# Mutating an antibody against a STAS domain protein

The target is a STAS domain-containing protein from Uliginosibacterium.

Target sequence: MPVRRLKVCEALTIHHVHELAPELIAAACSGDTLKIDLSGVERIDSAGLQLLALLQREAGECQTRLEFENPSPAVTDLVGFYRLHSVLEGTAGQLRA

Starting antibody Fv, numbered sequentially along each chain: VH: QVQLVQSGAEVKKPGSSVKVSCKASGGTFSNYDISWVRQAPGQGLEWMGWIAPLLGTTNYAQKFQGRVIITADESSNTAYMELNSLKSEDTAVYYCAKGPDLGGQEVGYNYAFNFVIWGQGTMVTVSS VL: DIVLTQTPLSLPVSLGDQASISCRSSQSLVYSSGNTYLHWYLQKPGQSPKLLIYKVSNRFSGVPDRFSGSGSGTDFTLKISRVEAEDLGVYFCSQVSPSPPLTFGAGTKLELK

Predicted starting complex, target first:
């Protein structure tokens, strides 16, 4: 299986998600293995988490193996505050409420 | 600058419900999350819950689970807190509060619960 | 729930005094990230609370440098180097945890002797 790697730099916020989403969603629908490096994410908000949850859902629909790697402190803390650890663990496709 | 403006004071009978509104206006904001905090007369602050509209989630303090419903109308930038089955001990000032918007670097880090903006408070009195 | 214990509950001062307020947590507030989400608010009579210090030691915008926060783990302190009349009111510490609820200390009333 080919492995595709993408990195998100600096910001995953309401001001940036629309710019980032097309490439990330397309990669999540590839059916390959996708690894997204979150180590460079210094700013994140609810819109950013919404995009990450969407990517997990799309990956599940498209049979893509999606992994988020090296989440920054900003990502880790925010995921904890919203109790959304499943978004990072690759089971969000099964967590639709 | 962003402001949170709450609905006016209410007097309620035990067993009834109250719904307090909180409208965000007066600026550019990127953080739509709203918490509700109450303060009984002469007492400290008590967090009730929050709503994250973009994530479609709410979380309630265990004490209020089953009695509180927090909602938001994104089209009007208004959050609501409804408290049911009121008792006299629910007499309090109810505040809405929000964290910083992401645009200020040192303050804009995702501190969802460092409340930088508070509503003016809504006094709810529960008496027979 | 994480309990925050503030001492003293009442702190009488004269203007110009140094004031010190303690907040002790029932458990460590350090996240795996190394961050500590311990905040301080001031509520003046008849007003909503206002943020003073976030993440232990960072002064919020517009807060005078006579306010300083310190501490780690379970023990935190707010200091006012020279109390002014505008500083009178009730000070609350708060903590944020991954599992709600967010909790507040009971408050410390800073008041004139």
């Amino acid at each position: 299986m080919p492995v595709r790697r993408l990195k998100v730099c600096e910001a995953l916020t309401i001001h940036h998600v629309h710019e980032l989403a097309p490439e990330l969603i397309a990669a999540a629908c590839s059916g390959d293995t996708l690894k997204i490096d979150l180590s460079g994410v210094e700013r994140i908000d609810s819109a950013g988490l919404q995009l990450l949850a969407l990517l997990q859902r799309e990956a599940g629909e498209c049979q893509t193996r999606l992994e988020f790697e090296n989440p920054s402190p900003a990502v880790t803390d925010l995921v904890g505050f919203y109790r959304l650890h499943s978004v990072l663990e690759g089971t969000a496709g099964q967590l639709r409420a | 600058q962003v402001q949170l403006v709450q609905s006016g004071a209410e007097v309620k009978k035990p067993g009834s419900s109250v719904k307090v509104s909180c409208k965000a206006s007066g600026g550019t904001f990127s953080n739509y999350d709203i918490s509700w905090v109450r303060q009984a007369p002469g007492q400290g602050l008590e967090w009730m819950g929050w709503i994250a509209p973009l994530l479609g989630t709410t979380n309630y303090a265990q004490k209020f689970q089953g009695r509180v419903i927090i909602t938001a109308d994104e089209s009007s930038n208004t959050a609501y807190m409804e408290l049911n089955s009121l008792k006299s001990e629910d007499t309090a000032v109810y505040y809405c509060a929000k964290g910083p918007d992401l645009g200020g670097q040192e303050v804009g880090y995702n501190y969802a619960f460092n409340f930088v903006i508070w509503g003016q408070g809504t006094m709810v009195t529960v008496s027979s | 729930d994480i309990v925050l214990t503030q001492t003293p509950l009442s702190l009488p001062v004269s203007l110009g005094d140094q004031a010190s307020i303690s907040c002790r947590s029932s458990q460590s507030l350090v996240y795996s990230s190394g961050n500590t989400y311990l905040h301080w608010y001031l509520q003046k009579p008849g007003q909503s609370p206002k943020l003073l210090i976030y993440k232990v030691s960072n002064r919020f915008s517009g807060v005078p440098d006579r306010f300083s926060g310190s501490g780690s783990g379970t023990d935190f302190t707010l200091k006012i180097s020279r109390v002014e009349a505008e500083d009178l009111g009730v000070y609350f510490c708060s903590q944020v945890s991954p599992s709600p609820p967010l909790t507040f200390g009971a408050g410390t009333k800073l008041e004139l002797k």

All structures and binding changes here are computed predictions, not measurements.

## Mutant 1

Does the light-chain Tyr31His/Val96Ile mutant hold on to the target more tightly?

Result: Seemingly not; its predicted grip loosens.

Both original residues lie against target Phe81, and the mutant has no reliable pose. A more polar ring or a longer branched side chain may fit that phenylalanine poorly.

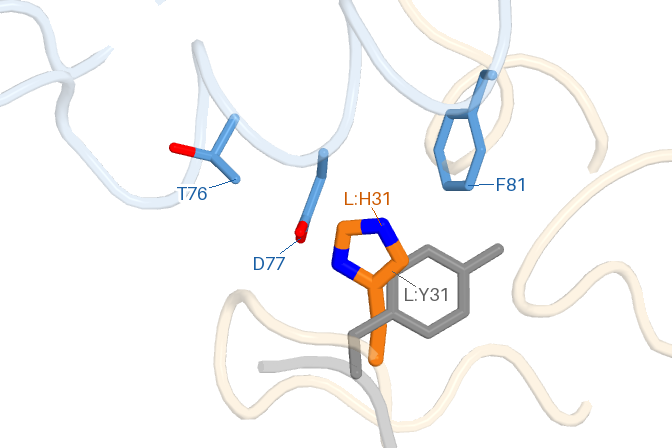
Light-chain Tyr31His overlaid on the earlier pose, with the old side chain gray, the new one orange, and target Thr76, Asp77 and Phe81 blue. The close-ups each come from a single predicted structure, whose polar contacts are dashed; the discussion ignores those that don't recur across predictions.

## Mutant 2

Hypothetically, would heavy-chain Asp33Ile/Leu54Thr/Asn59Tyr with light-chain Tyr37Met make binding worse or better?

Result: Worse, by prediction.

Heavy-chain Asp33 hydrogen-bonds to target Tyr82, and light-chain Tyr37 to target Asp77. Their nonpolar replacements cannot supply those bonds, which may be why this mutant cannot be placed with confidence.

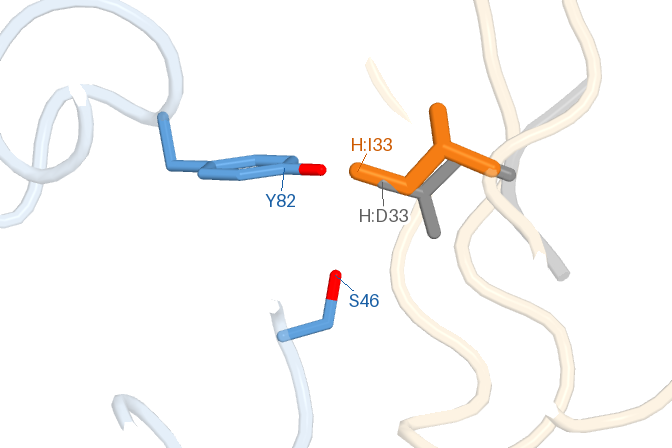
Heavy-chain Asp33Ile overlaid on the earlier pose, with target Ser46 and Tyr82.

## Mutant 3

Does heavy-chain Tyr32His/Asn110Asp with light-chain Ser32Arg/Pro98Leu weaken the interaction?

Result: No, the modelled interaction is essentially unaffected.

The pose shifts, and heavy-chain residue 110 loses its hydrogen bond to the backbone of target Ile44. Light-chain Leu98 meets target Gly80 as the proline did. New packing on target Ala74 and Asp77 may offset the lost bond. These mutations are not kept.

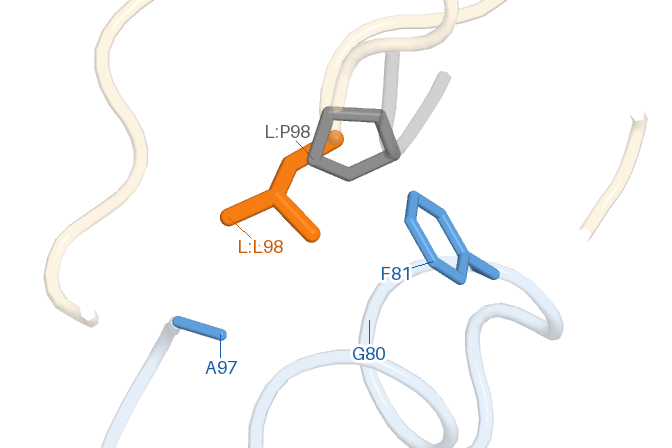
Light-chain Pro98Leu with target Gly80, Phe81 and Ala97.

## Mutant 4

Does heavy-chain Ser30Leu/Leu55Arg compromise binding relative to the working design, still the starting antibody?

Result: Yes, it compromises predicted binding.

Heavy-chain Ser30 touches target Ile14, while Leu55 nestles among target Ser46, Leu49, Gln50, Tyr82 and Leu84. No dependable pose emerges, but a charged arginine plausibly suits that partly greasy patch badly.

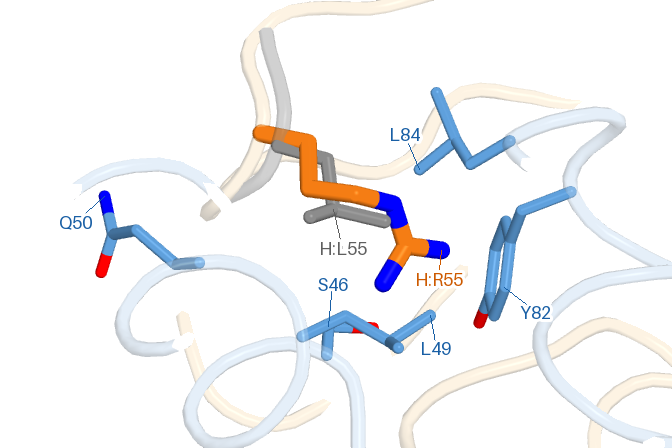
Heavy-chain Leu55Arg overlaid on the earlier pose, with target Leu49, Tyr82 and Leu84.

## Mutant 5

Does heavy-chain Leu55Tyr with light-chain Tyr31Ile give a tighter hold?

Result: Seemingly not; the computed hold slackens.

Tyrosine may be too bulky for the leucine's niche by target Leu49, and isoleucine changes the surface offered to target Phe81. The pose is uncertain, and either mutation could be responsible.

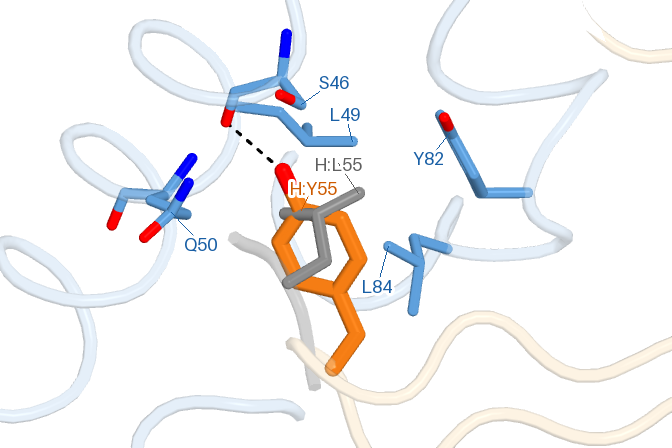
Heavy-chain Leu55Tyr with target Leu49, Gln50 and Tyr82.

## Mutant 6

Would heavy-chain Asp33Gly/Trp50Pro with light-chain Tyr31Phe/Val96Ile make a worse binder or a better one?

Result: A worse one, as modelled.

The original heavy-chain pair contacts target Tyr82, and the light-chain pair target Phe81. Glycine and proline remove a hydrogen-bonding group and a broad ring, probably leaving Tyr82 poorly supported, though there is no trustworthy pose to check.

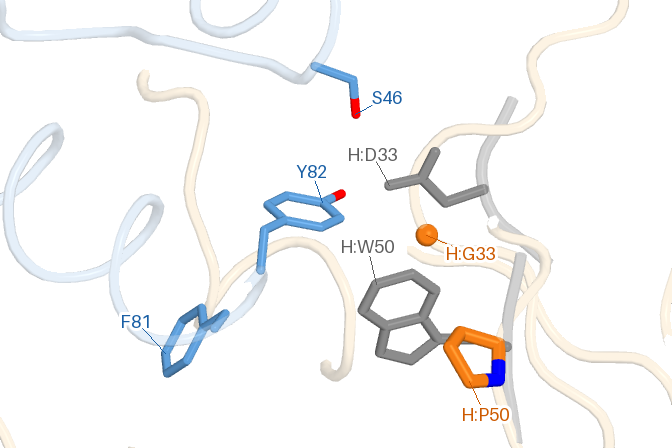
Heavy-chain Asp33Gly/Trp50Pro overlaid on the earlier pose, with target Ser46, Phe81 and Tyr82.

## Mutant 7

Does heavy-chain Leu102Lys/Asn110Tyr weaken the interaction?

Result: Yes, the predicted interaction probably weakens.

In CDR-H3, Leu102 rests on target Asp45 and Asn110 bonds to the backbone of target Ile44. Lysine could in principle pair with the aspartate, but the mutant's placement is too unsure to show this.

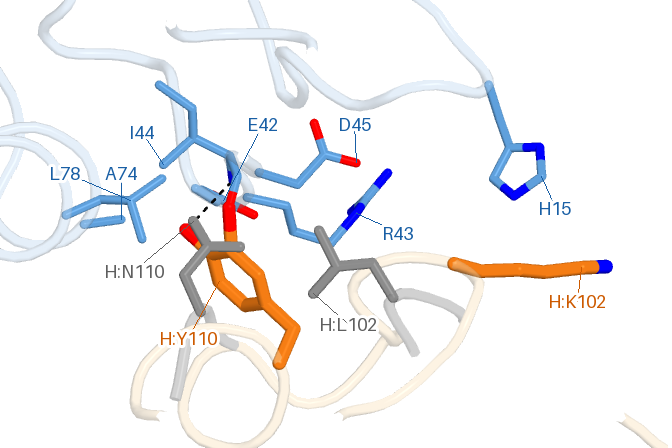
Heavy-chain Leu102Lys/Asn110Tyr with target Arg43, Ile44 and Asp45.

## Mutant 8

Does light-chain Ser99Asp/Pro100Ser compromise binding?

Result: No, it is a large predicted improvement, and becomes the working design.

These two CDR-L3 positions previously hardly engaged the target. Now Asp99 packs against target Gly80 and His85, with a backbone-to-backbone hydrogen bond to the glycine and another hydrogen bond to the histidine. Ser100 adds a backbone hydrogen bond with target Arg83.

A carboxylate is a good partner for histidine, and removing proline frees the backbone, so both mutations may contribute. Meanwhile, target Asp77 trades its bonds with light-chain Asn35 and Tyr37 for new ones with Ser32 and Ser33.

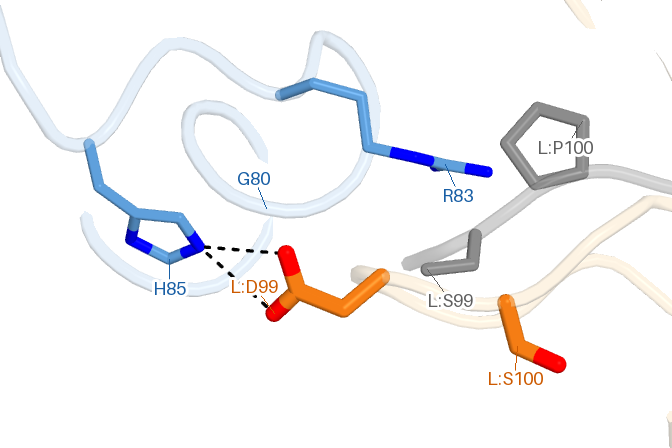
Light-chain Ser99Asp/Pro100Ser with target Gly80, Arg83 and His85.

## Mutant 9

Does the heavy-chain Leu55Ile/Leu102Val mutant grip more tightly?

Result: Seemingly not; its predicted grip loosens sharply.

Ile55 keeps the leucine's neighbours and adds target Ser46. The shorter Val102 keeps target Asp45 but exchanges Ile14 and Ala47 for Thr13. Both replacements branch close to the backbone, so the drop suggests that shape matters as well as hydrophobicity.

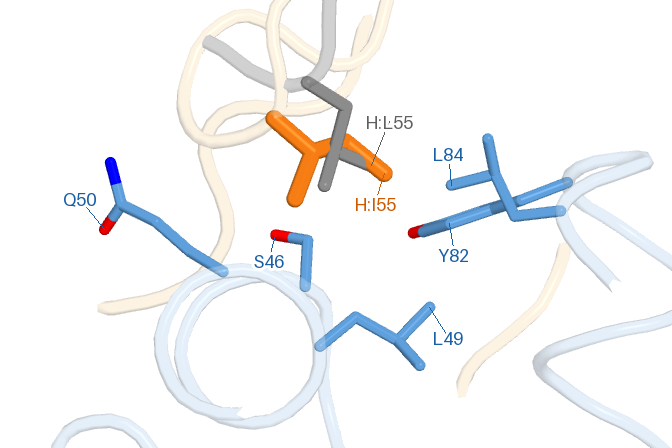
Heavy-chain Leu55Ile with target Ser46, Leu49 and Tyr82.

## Mutant 10

Hypothetically, would heavy-chain Leu54His/Asn110Ile make binding worse or better?

Result: Worse, according to the prediction.

His54 lies against target Gln50 just as the leucine does, and residue 110 has no stable target contact in either design. The contacts do not explain the loss.

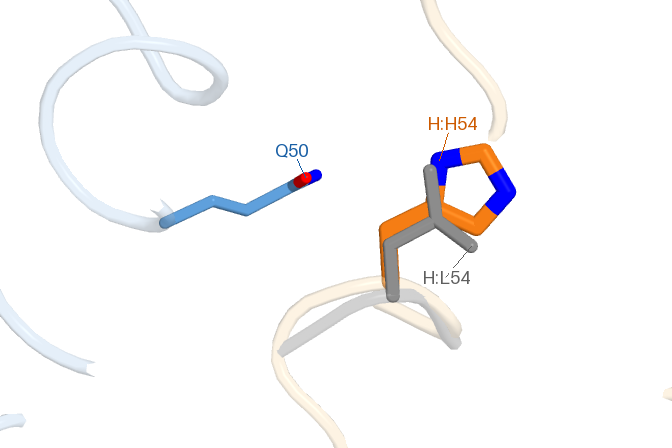
Heavy-chain Leu54His with target Gln50.

## Mutant 11

Does heavy-chain Asp33Glu/Val107Thr with light-chain Ser32Pro/Ser33Arg weaken the interaction?

Result: Yes, the computed interaction weakens greatly.

Both light-chain serines touch target Pro73 and hydrogen-bond to Asp77, an arrangement that rigid proline and bulky arginine may disrupt. Lengthening heavy-chain Asp33 could also spoil its bond to target Tyr82, whereas Val107 has no lasting contact to lose. No convincing pose is available to test these ideas.

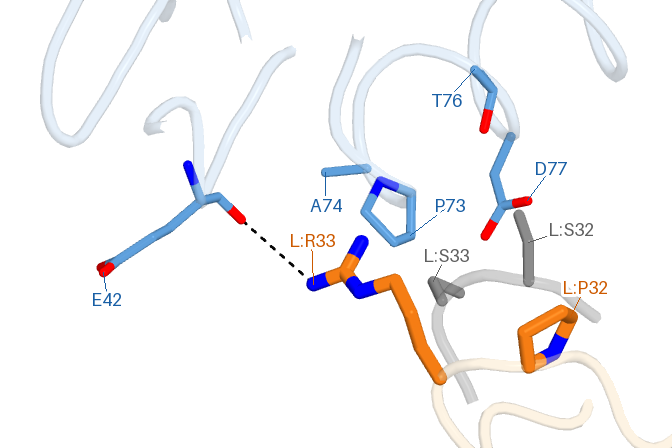
Light-chain Ser32Pro/Ser33Arg with target Pro73 and Asp77.

## Mutant 12

Does light-chain Tyr37Val compromise binding relative to the working design?

Result: Yes, binding is expected to suffer.

Valine still reaches target Phe81, but heavy-chain Asp33 stops packing against target Tyr82. This lone mutation suggests that the larger tyrosine helps seat the target's two adjacent rings.

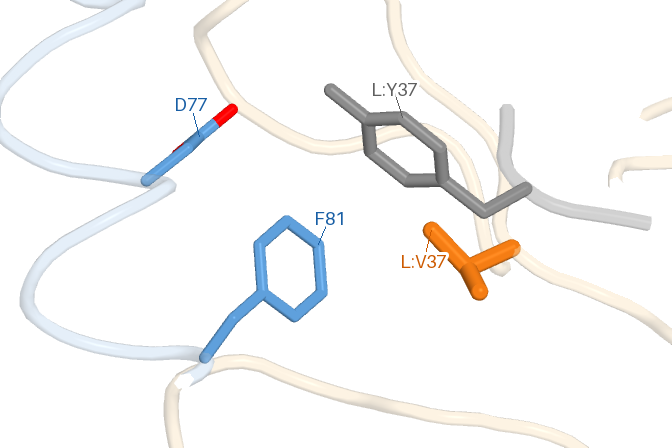
Light-chain Tyr37Val with target Asp77 and Phe81.

## Mutant 13

Does heavy-chain Trp50Phe/Tyr111Arg with light-chain Pro98Met/Asp99Ser tighten the hold?

Result: Seemingly not; the modelled hold is far looser.

All four original residues make contact: heavy-chain Trp50 with target Tyr82, heavy-chain Tyr111 with target Asp45, and the light-chain pair around target Gly80. The mutant has no settled pose. Giving up the aspartate that bonds to target His85 is one plausible cause among several.

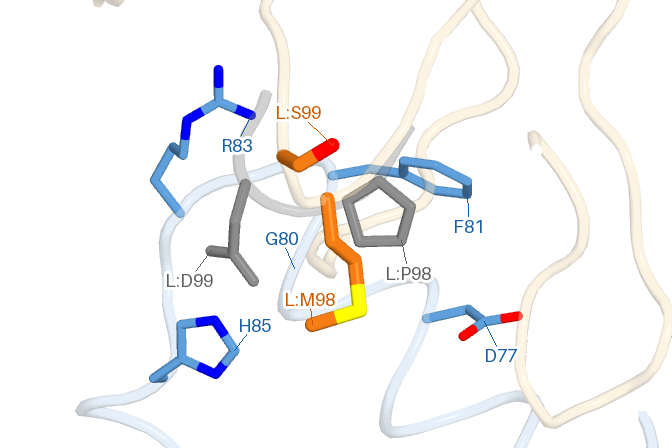
Light-chain Pro98Met/Asp99Ser overlaid on the earlier pose, with target Gly80, Phe81 and His85.

## Mutant 14

Would light-chain Ser97Tyr make binding worse or better?

Result: Better, by prediction, so it joins the working design.

Serine grazes target Phe81 and Arg83, and tyrosine only grazes Phe81, so the benefit looks indirect. Heavy-chain Val107 and Tyr111 gain packing on target Ala74 and Leu78, respectively, and heavy-chain Gly103 moves its backbone hydrogen bond from target His15 to Asp45. A better-seated CDR-H3 may outweigh the packing lost at target Gln50 and Asp77.

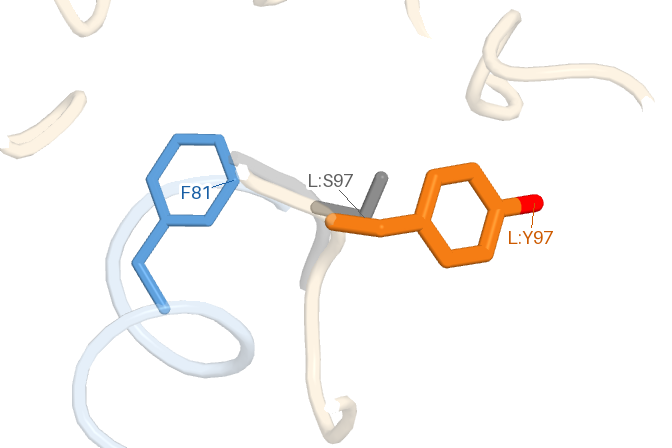
Light-chain Ser97Tyr with target Phe81.

## Mutant 15

Does heavy-chain Gly103Leu weaken the interaction?

Result: Yes, it weakens the predicted interaction.

Leu103 packs against target Ser46 and Ala47 but lacks the glycine's backbone bond to Asp45. Heavy-chain Leu102 leaves target Ile14 for Ser46 and Tyr82, while heavy-chain Leu55 loses target Leu49 and Gln50. The added bulk seems to displace more useful contacts than it creates.

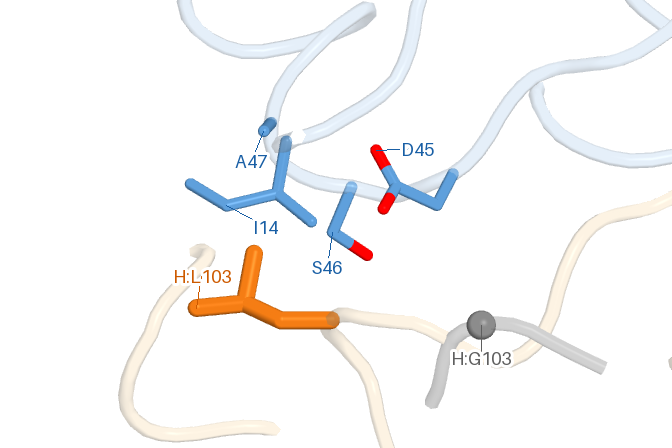
Heavy-chain Gly103Leu, the old binder overlaid on the new pose, with target Asp45, Ser46 and Ala47.

## Mutant 16

Does heavy-chain Gly103Asp/Gly104Asp with light-chain Tyr31Ala/Val96Thr compromise binding?

Result: No, predicted binding improves, and all four mutations are kept.

Their direct contacts actually thin out. Heavy-chain Asp103 gives up the bond to target Asp45 and only brushes Ile14 and His15, while Asp104 has no consistent partner. Light-chain Ala31 and Thr96 merely skim target Asp77 and Phe81, where their predecessors packed.

Heavy-chain Leu54, however, now packs against target Ser46, Ala47 and Gln50. That closer fit may explain the gain, but no single mutation can be credited.

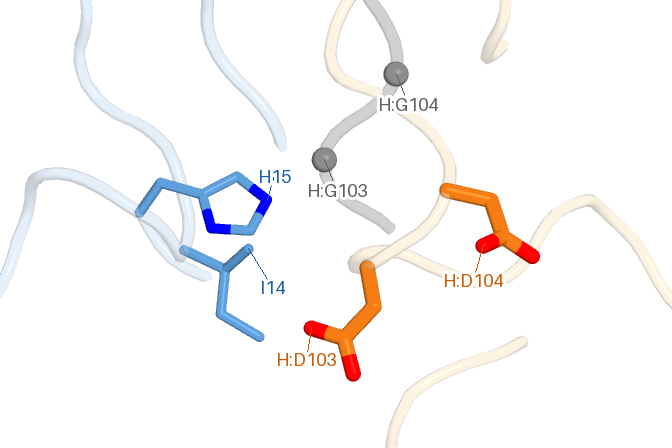
Heavy-chain Gly103Asp/Gly104Asp, the old binder overlaid on the new pose, with target Ile14 and His15.

## Mutant 17

Does the heavy-chain Leu54Trp/Leu102Ile/Asp103Ser/Phe113Leu mutant hold on more tightly?

Result: Seemingly not; its computed grip is much weaker.

Trp54 reaches target Tyr82 but loses Ala47 and the backbone bond with Gln50. Ile102 swaps target Ile14 and Asp45 for Ser46, and Ser103 makes no stable contact. Leu113 loses the phenylalanine's packing on target Phe81 and Tyr82, which may be costly even though heavy-chain Ala112 and Asn114 now meet Phe81.

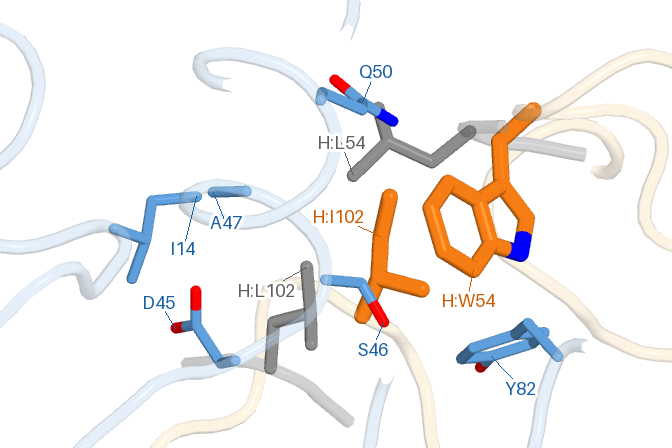
Heavy-chain Leu54Trp/Leu102Ile with target Ile14, Asp45, Ser46 and Gln50.

## Mutant 18

Hypothetically, would heavy-chain Pro53Gln/Leu55Ile/Leu102Phe with light-chain Ser100Leu make binding worse or better?

Result: Far worse, as modelled.

The pose shifts, though heavy-chain residue 53 stays out of steady contact. Ile55 trades target Gln50 for Leu84, and Phe102 leaves target Ile14 while gaining His15 and Ile44. Light-chain Leu100 touches target Arg83 without the serine's backbone bond. A new salt bridge from light-chain Asp99 to that arginine apparently cannot make up the difference.

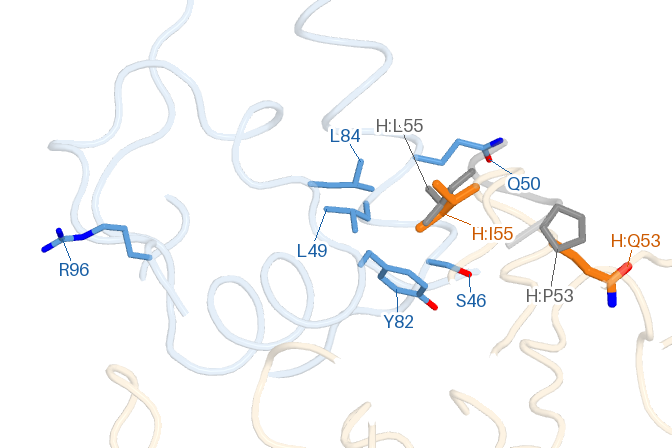
Heavy-chain Pro53Gln/Leu55Ile with target Leu49, Gln50, Tyr82 and Leu84.

## What this target wants

The best design is mutant 16, predicted to bind far better than the start. It carries heavy-chain Gly103Asp/Gly104Asp and light-chain Tyr31Ala/Val96Thr/Ser97Tyr/Ser99Asp/Pro100Ser.

Final sequence: VH: QVQLVQSGAEVKKPGSSVKVSCKASGGTFSNYDISWVRQAPGQGLEWMGWIAPLLGTTNYAQKFQGRVIITADESSNTAYMELNSLKSEDTAVYYCAKGPDLDDQEVGYNYAFNFVIWGQGTMVTVSS VL: DIVLTQTPLSLPVSLGDQASISCRSSQSLVASSGNTYLHWYLQKPGQSPKLLIYKVSNRFSGVPDRFSGSGSGTDFTLKISRVEAEDLGVYFCSQTYPDSPLTFGAGTKLELK

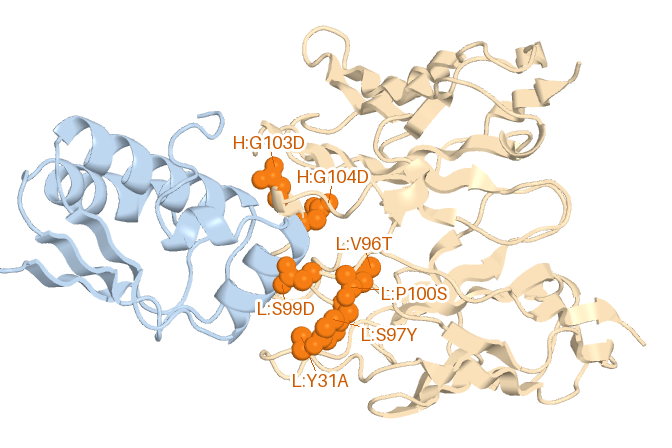
The final complex, with the target pale blue, the binder pale orange and side chains that differ from the start as orange spheres.

The predictions favor a largely aromatic cradle for target Phe81 and Tyr82. Heavy-chain Trp50, Ala52 and Phe113 and light-chain Tyr37 provide packing, and heavy-chain Asp33 adds a hydrogen bond. Alongside, they favor leucines at heavy-chain 54 and 55, against the target helix from Ser46 to Gln50, and at heavy-chain 102, against target Ile14 and Asp45.

Small polar side chains are favored at the light-chain hydrogen-bonding sites: Ser32 and Ser33 for target Asp77, Asp99 for target Gly80 and His85, and Ser100 for target Arg83. The last two together bring the largest predicted gain. Light-chain Tyr97 seems to help indirectly, and light-chain 31 need not be aromatic.

The predictions disfavor valine at light-chain 37 and leucine at heavy-chain 103. Every mutant that replaces heavy-chain Asp33, Trp50 or one of the three leucines also appears to lose ground, even with conservative swaps, although those changes always come with other mutations.